The target is a STAS domain-containing protein from Paraglaciecola.

Target sequence: MQYEISVNDTCVSVIFEGNLRAIDLIFMYRDPHYREAILGKNVLFLDFSNVTGSELTAEDTQGLLLMSKLDPQKAKNMQLVILVNPGRANNISKLCENIFSDSSWHVNVCESKEAALKLL

Starting nanobody, numbered sequentially along its chain: EVQLQASGGGFVQPGGSLRLSCAASGAISSIGLMGWFRQAPGKEREFVSAIWYSSDTRHYYADSVKGRFTISRDNSKNTVYLQMNSLRAEDTATYYCAWLGLPIGGYLEDYWGQGTQVTVSS

Backbone model:
Amino acid sequence: MQYEISVNDTCVSVIFEGNLRAIDLIFMYRDPHYREAILGKNVLFLDFSNVTGSELTAEDTQGLLLMSKLDPQKAKNMQLVILVNPGRANNISKLCENIFSDSSWHVNVCESKEAALKLL
Amino acid sequence: EVQLQASGGGFVQPGGSLRLSCAASGAISSIGLMGWFRQAPGKEREFVSAIWYSSDTRHYYADSVKGRFTISRDNSKNTVYLQMNSLRAEDTATYYCAWLGLPIGGYLEDYWGQGTQVTVSS
Repeated sequence: MQYEISVNDTCVSVIFEGNLRAIDLIFMYRDPHYREAILGKNVLFLDFSNVTGSELTAEDTQGLLLMSKLDPQKAKNMQLVILVNPGRANNISKLCENIFSDSSWHVNVCESKEAALKLL
Repeated sequence: EVQLQASGGGFVQPGGSLRLSCAASGAISSIGLMGWFRQAPGKEREFVSAIWYSSDTRHYYADSVKGRFTISRDNSKNTVYLQMNSLRAEDTATYYCAWLGLPIGGYLEDYWGQGTQVTVSS
């Protein structure tokens, strides 16, 4: 198991751990637990801070971020908070600017849990 | 719409081999995975193997089949193959071909084949 889903009143949180593969993220977005949990929520938190290695390419990351936009809610005020290990945020932020520049999604990329939690 | 046709299942003795084929018809996205899942009676469907449908030919295998199964793709035929060697009774299942795409038009479309039966028994 490479991820765990938790839900509160406002947010769906997905916590990843171990070595990250593109197929794990593809499976996460198709998980019925995720798809049912995201209904009625406007905040998605993706926590990569427990990831110890990654096989993701830049293309994989772009595809993953595109899948976040395909949330079935179509809510106009979706908030995406992405927590990454230190030193990773600049690359992820650049991809998010390219992908979300013409949408109503609010995307924040953080390098600490403290910063991420202030946004949730 | 994409349709997937799986074939190549059958009865085989333990230690034997089978080759499954999955042919796709229709328009396929340039980004996504094509691969195989299996389901034995009374069990949940489980991942077996997948390959990227792009110039990137990365492969993925479930731990239970790694070293015994090989996935491959023929781009000219829109066909994915699963070579299954050293088959065991625990490999007995209905094998489903799937396309797990990254949607371009703002919605998620996955495609599943009907399945082909693999039975490993002496």

All structures and outcomes are computed, not measured, with each effect drawn from a comparison of predicted interfaces.

## Round 1

Should L33F and Y107W be adopted, the target is predicted to be held more weakly. In the starting parent, CDR1 residue L33 rests against target I23 and I26, while CDR3 residue Y107 grazes target L70. The variant has no reliable pose, perhaps because a larger ring does not fit, and is discarded.

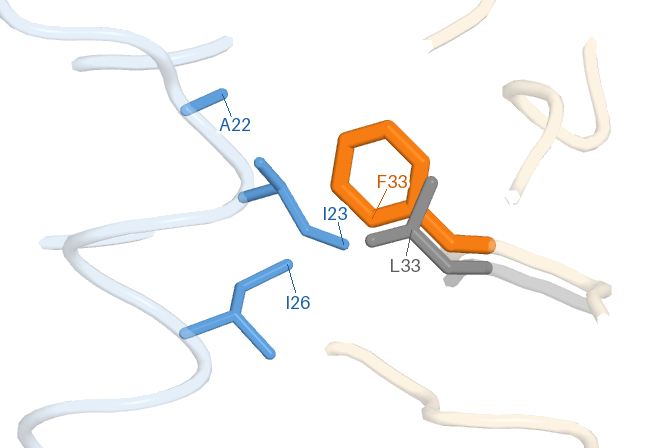
L33F beside target A22, I23 and I26, with the old side chain gray, the new one orange and target residues blue. Each close-up shows one of several predicted models, with close polar atoms joined by dashes; the description keeps to bonds found in a majority of the models.

## Round 2

The affinity of the W52F/T57N variant is estimated to be close to that of the parent, which is retained. In CDR2, the smaller F52 keeps target I26 but loses target A22, apparently at little cost. Neither side chain at binder position 57 makes a lasting contact.

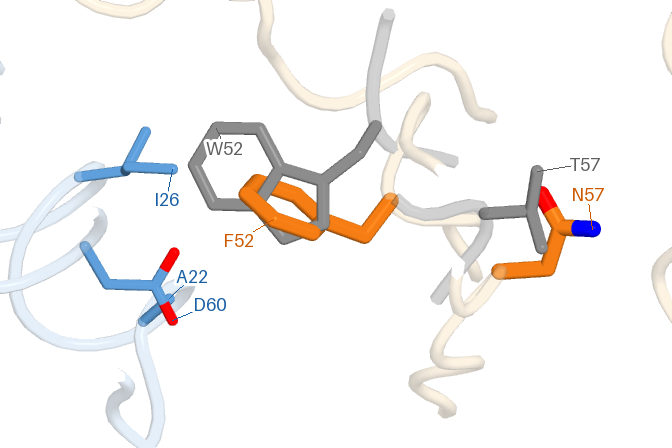
W52F and T57N with target A22, I26 and D60.

## Round 3

With R58T, L102Y and L108D on the binder, predicted affinity roughly matches the parent's. The binder gives up R58's salt bridge to target D60 and L108's packing on target R30. The pose shifts, and position 102 exchanges target G63 and M67 for hydrogen bonds to target R35 and D71. Gains and losses may cancel, and the parent stays.

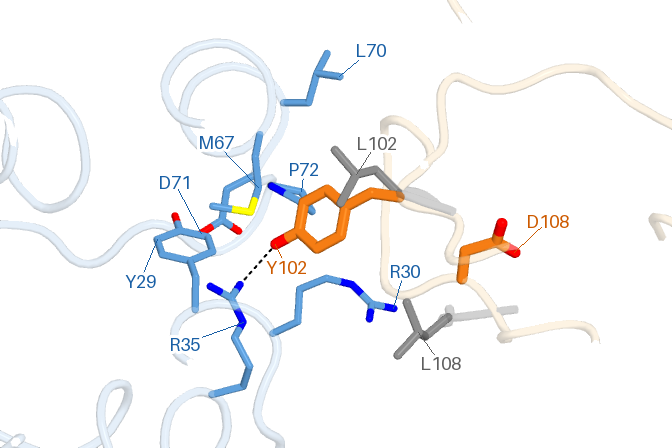
L102Y and L108D near target R30, R35, M67 and D71, with the old binder laid onto the new pose.

## Round 4

The R58Y/D110Y variant is expected to associate with the target far less readily than the parent does. Tyrosine cannot reproduce the salt bridges from binder R58 to target D60 or from binder D110, in CDR3, to target R30. No dependable pose emerges, and the pair is dropped.

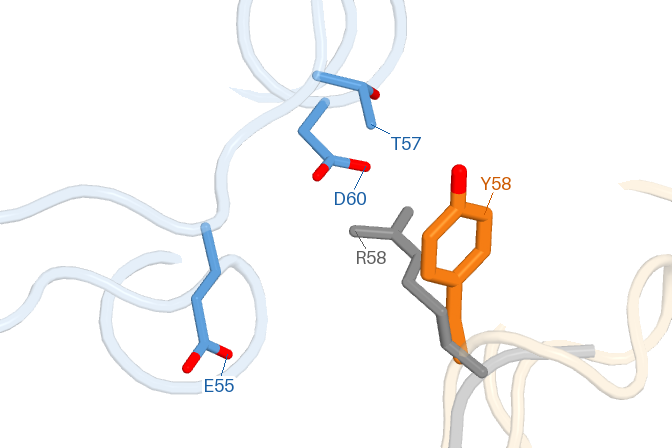
R58Y near target E55, T57 and D60, with the variant laid onto the parent's pose.

## Round 5

For R58G with G106N, computed binding is greatly improved. G58 abandons the salt bridge to target D60, while N106 hydrogen-bonds to target Q73, where glycine only brushed target L70. The pose shifts: binder W52, Y60 and P103 gain target G63, I26 and Y29, respectively, while binder L33, W52 and L102 lose packing on target I23, A22 and G63. Removing the long arginine may let the binder settle differently, although neither substitution is tested alone. This variant becomes the parent.

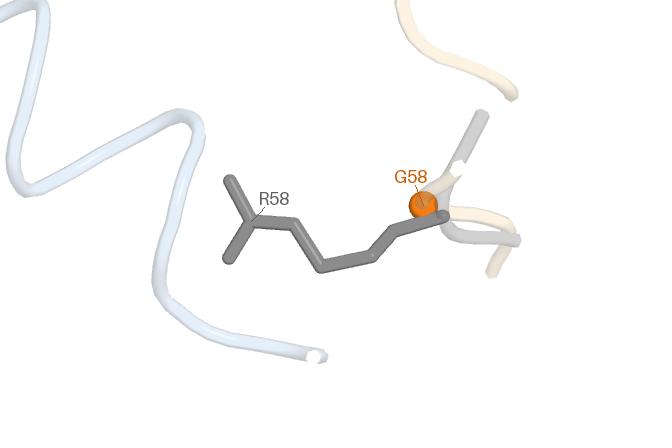
R58G, with the old binder laid onto the new pose.

## Round 6

Carrying L100P and P103T, the binder is predicted to bind far less readily. In the parent's CDR3, L100 skims target F27 and R30, and P103 nestles against target Y29, R35 and M67. The variant cannot be placed reliably, possibly because adding one proline and removing another reshapes the loop. The parent is kept.

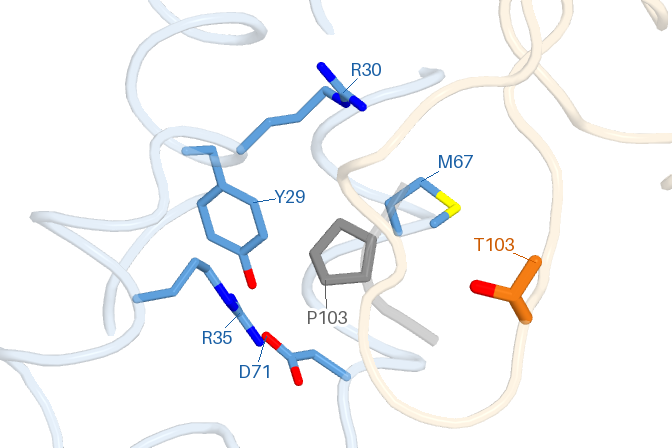
P103T near target Y29, R35 and M67, with the variant laid onto the parent's pose.

## Round 7

Should I31E, G105K and N106G be adopted, the target is expected to be held more tightly. In CDR1, I31 lay against target L66 and L70, whereas E31 only grazes L66. Binder K105 brushes target P72, much as glycine did, and restoring G106 removes the hydrogen bond to target Q73. These local changes do not explain the gain. Repacking may contribute, as binder P103 trades target Y29 for D71 and binder L108 gains target R35. The variant becomes the parent.

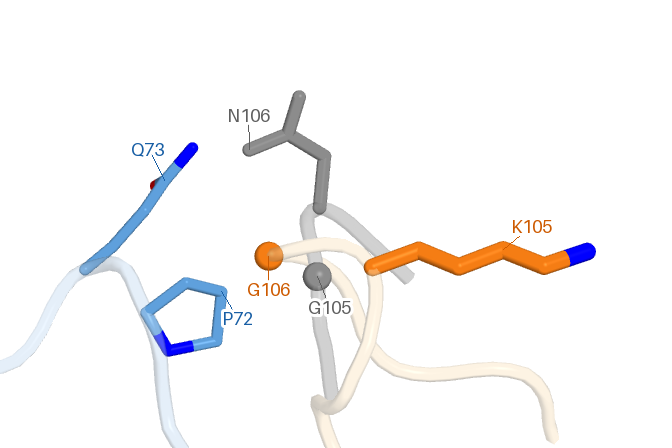
N106G and G105K with target P72 and Q73.

## Round 8

The affinity of the L100Y/L102F variant is estimated to be lower than the parent's. Y100 presses on target F27 and R30, which leucine only skimmed, and F102 adds target R30 and L70 to its contact with M67. However, binder Y60 loses its hydrogen bond to the target D60 backbone, and binder P103 and L108 lose target M67 and R35, respectively. The rings may displace more useful contacts, and neither is kept.

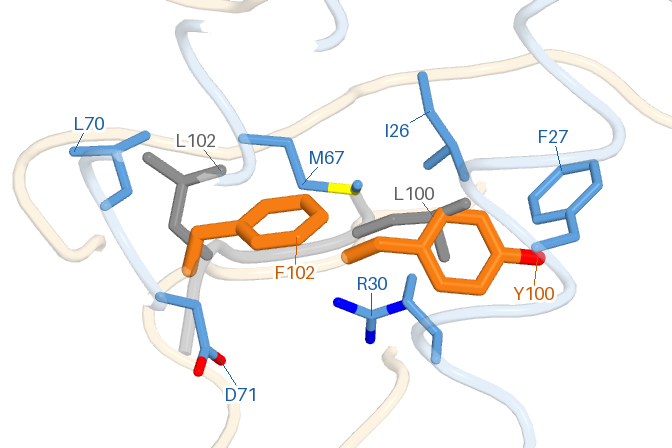
L102F and L100Y with target F27, R30, M67 and L70.

## Round 9

With L102I and D110N on the binder, predicted affinity is about level with the parent's. I102 still lies against target M67, and N110 replaces the salt bridge to target R30 with a hydrogen bond. New backbone hydrogen bonds, from binder T57 to target G63 and binder E109 to target R30, may offset the lost charge. The parent stands.

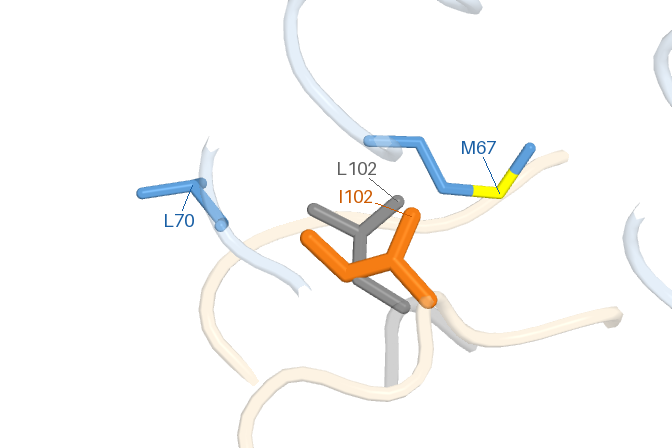
L102I with target M67 and L70.

## Round 10

The L33F/G101N/D110Y variant is predicted to associate far less readily than the parent. Binder L33 only skims target I23 and I26 in the parent, but the G101 backbone and D110 carboxylate both hold target R30. Disturbing that grip could explain the lack of a credible pose. None of the substitutions is carried forward.

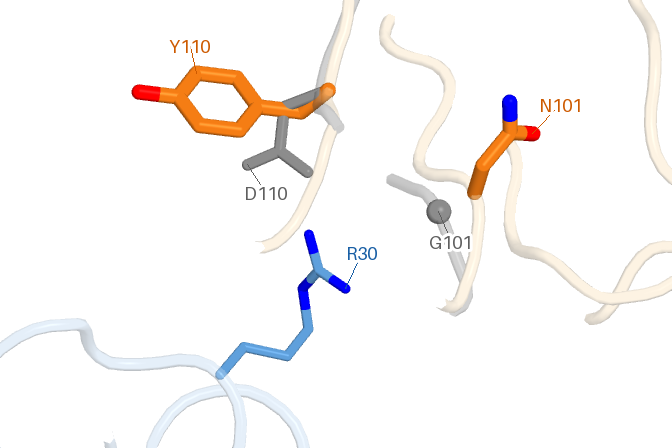
D110Y and G101N near target R30, with the variant laid onto the parent's pose.

## Round 11

For T57H with P103D, computed binding is weakened. H57 keeps threonine's contacts with target Q62 and G63 and adds L66. D103, however, loses proline's packing on target R35, M67 and D71, merely grazing P72. A carboxylate probably suits this site poorly, given the nearby methionine and aspartate. The parent is retained.

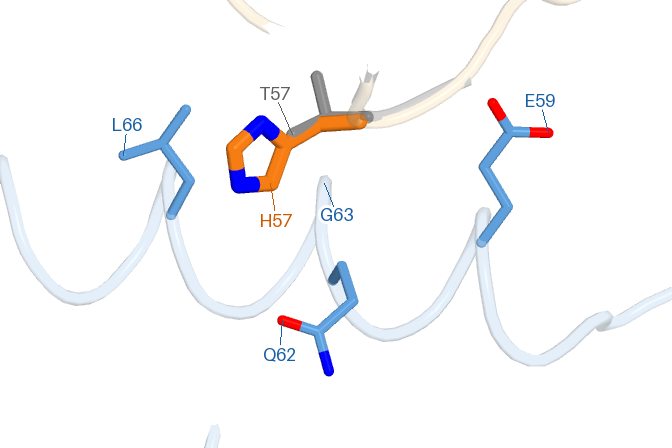
T57H with target Q62, G63 and L66.

## Round 12

Carrying T57I and D110L, the binder is expected to bind far less readily. Isoleucine removes a hydroxyl from the residue lying on target Q62 and G63, and leucine offers target R30 neither charge nor a side-chain hydrogen bond. The variant finds no reliable pose and is set aside.

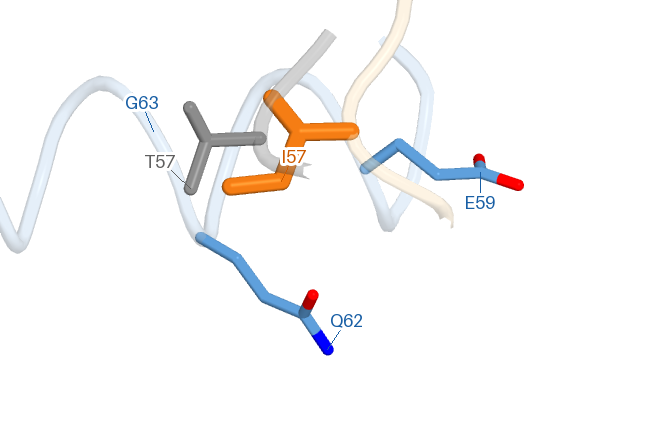
T57I with target E59, Q62 and G63.

## Round 13

Should W52F and D110N be adopted, the target is predicted to be held more weakly. F52 keeps target I26 and G63 but loses M67, as does binder P103, and N110 again turns the salt bridge to target R30 into a hydrogen bond. Each substitution appeared earlier in a neutral round, but tryptophan's larger ring may matter more now that it reaches target M67. The parent stays.

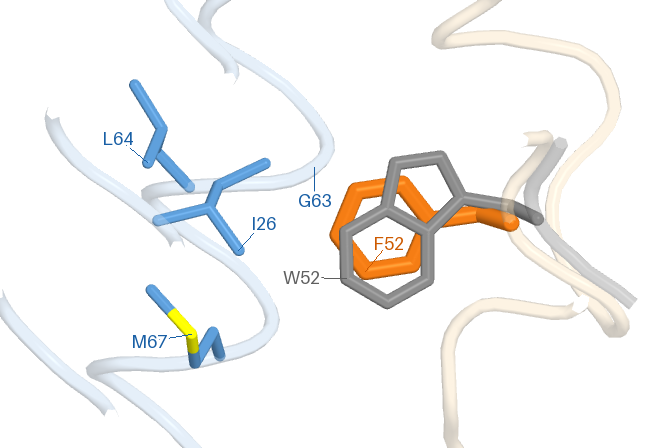
W52F with target I26, G63 and M67.

## Round 14

The affinity of the P103L/K105I variant is estimated to be far below the parent's. L103 lies on target L70 and D71, leaving R35 and M67. Where lysine brushed target P72, binder I105 reaches target I38, A75, M78 and W105. The pose shifts, and binder T57 and Y60 lose target Q62 and I26, respectively. The new hydrophobic contacts apparently fail to repay this rearrangement, and the variant is dropped.

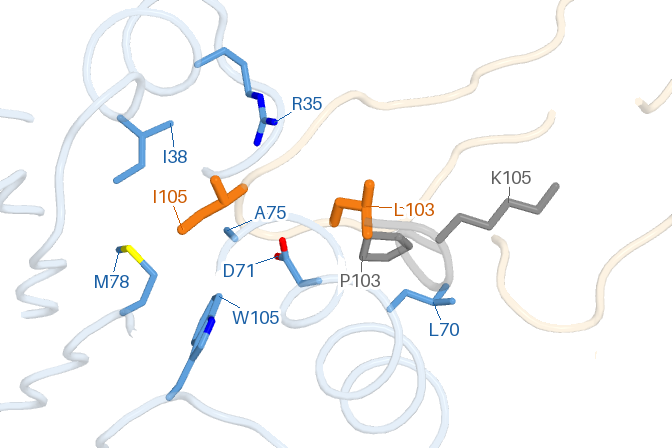
P103L and K105I near target I38, L70, D71 and M78, with the old binder laid onto the new pose.

## Round 15

With L100W and P103V on the binder, predicted affinity falls sharply. W100 packs more closely than leucine on target F27 and R30, but, as with Y100, the hydrogen bond from binder Y60 to the target D60 backbone disappears. V103 only grazes target L70 and P72, suggesting that hydrophobicity cannot replace proline's shape against target R35, M67 and D71. Neither substitution is kept.

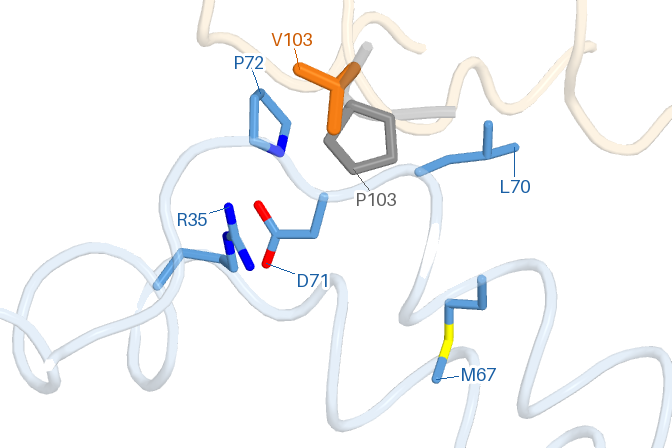
P103V with target R35, M67, L70, D71 and P72.

## Round 16

The K105R/L108F variant is expected to associate about as readily as the parent. R105 preserves the positive charge and the glancing contact with target P72. F108 keeps target R30 and R35 and adds Y29 and M67, so the site seems to accept a ring without rewarding it. The parent stands.

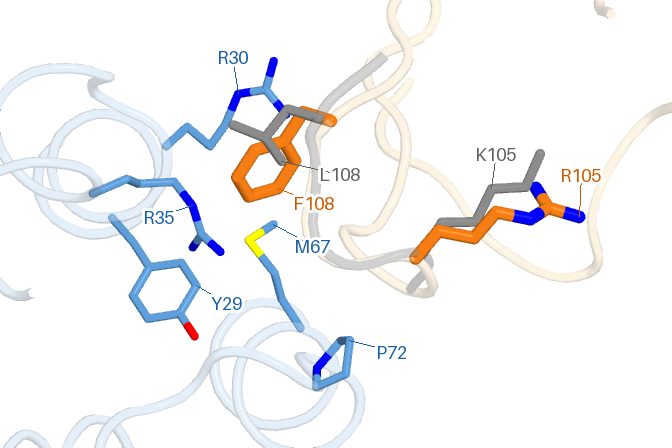
L108F and K105R with target Y29, R30, R35, M67 and P72.

## Round 17

For I104V with K105I, computed binding is greatly weakened. In the parent, both residues brush target P72, and I104 also skims target L70. Such light contacts do not explain the absence of a reliable pose, although K105I also accompanied the large loss in round 14. The variant is discarded.

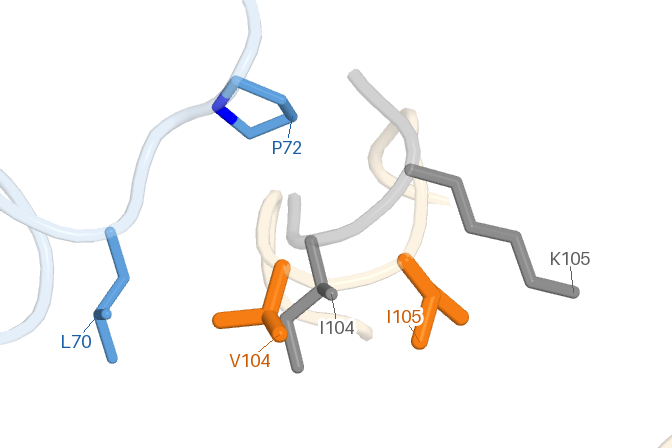
I104V and K105I with target L70 and P72.

## Round 18

Carrying L100I and D110A, the binder is predicted to bind far less readily. Isoleucine alters the branching of a residue that skims target F27 and R30, while alanine removes the salt bridge to that arginine. No dependable pose results, consistent with target R30 needing a short polar partner. The parent is retained.

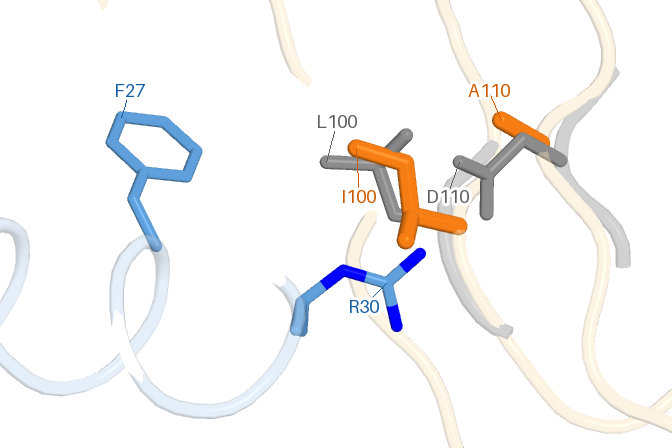
L100I and D110A near target F27 and R30, with the variant laid onto the parent's pose.

## What the predictions favor

The best design is the round 7 variant, which differs from the start by I31E, R58G and G105K. Its interface is confidently modelled, and its predicted binding is far better than the starting nanobody's.

Final sequence: EVQLQASGGGFVQPGGSLRLSCAASGAISSEGLMGWFRQAPGKEREFVSAIWYSSDTGHYYADSVKGRFTISRDNSKNTVYLQMNSLRAEDTATYYCAWLGLPIKGYLEDYWGQGTQVTVSS

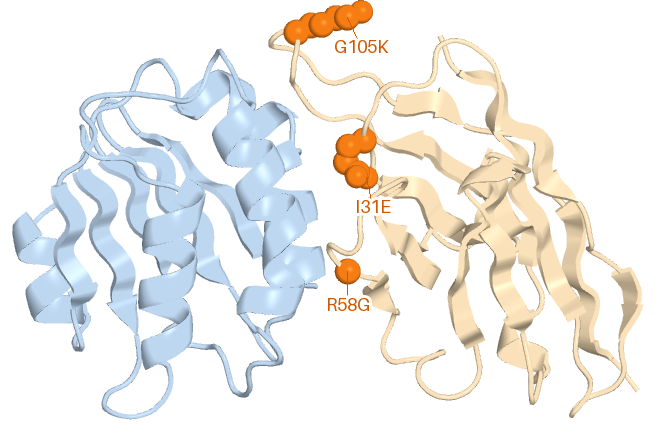
The final complex, with the target pale blue, the binder pale orange and side chains that differ from the start as orange spheres.

Because substitutions always came in groups, preferences at single positions are inferences. The predictions favor aromatic binder residues against the target's hydrophobic helices: framework F37 and F47 on target F27, W52 on target I26, G63 and M67, and Y60 on target A22, I23 and I26. Binder T57 rests on target Q62 and G63, while binder D63 and K66 form salt bridges with target R21 and E55, respectively. Glycine at binder position 58 accompanies the largest gain.

In CDR3, they favor holding target R30 through the G101 backbone and an aspartate at 110, where asparagine is sometimes tolerated. They also favor proline at 103 against target R35, M67 and D71, an aliphatic residue at 102, leucine or phenylalanine at 108, and lysine or arginine at 105.

The binder changes to avoid, on these predictions, are replacing P103 or L100, placing tyrosine, leucine or alanine at 110, and introducing L33F or K105I. Added hydrophobic contact is a poor guide when it comes at the expense of the existing interface.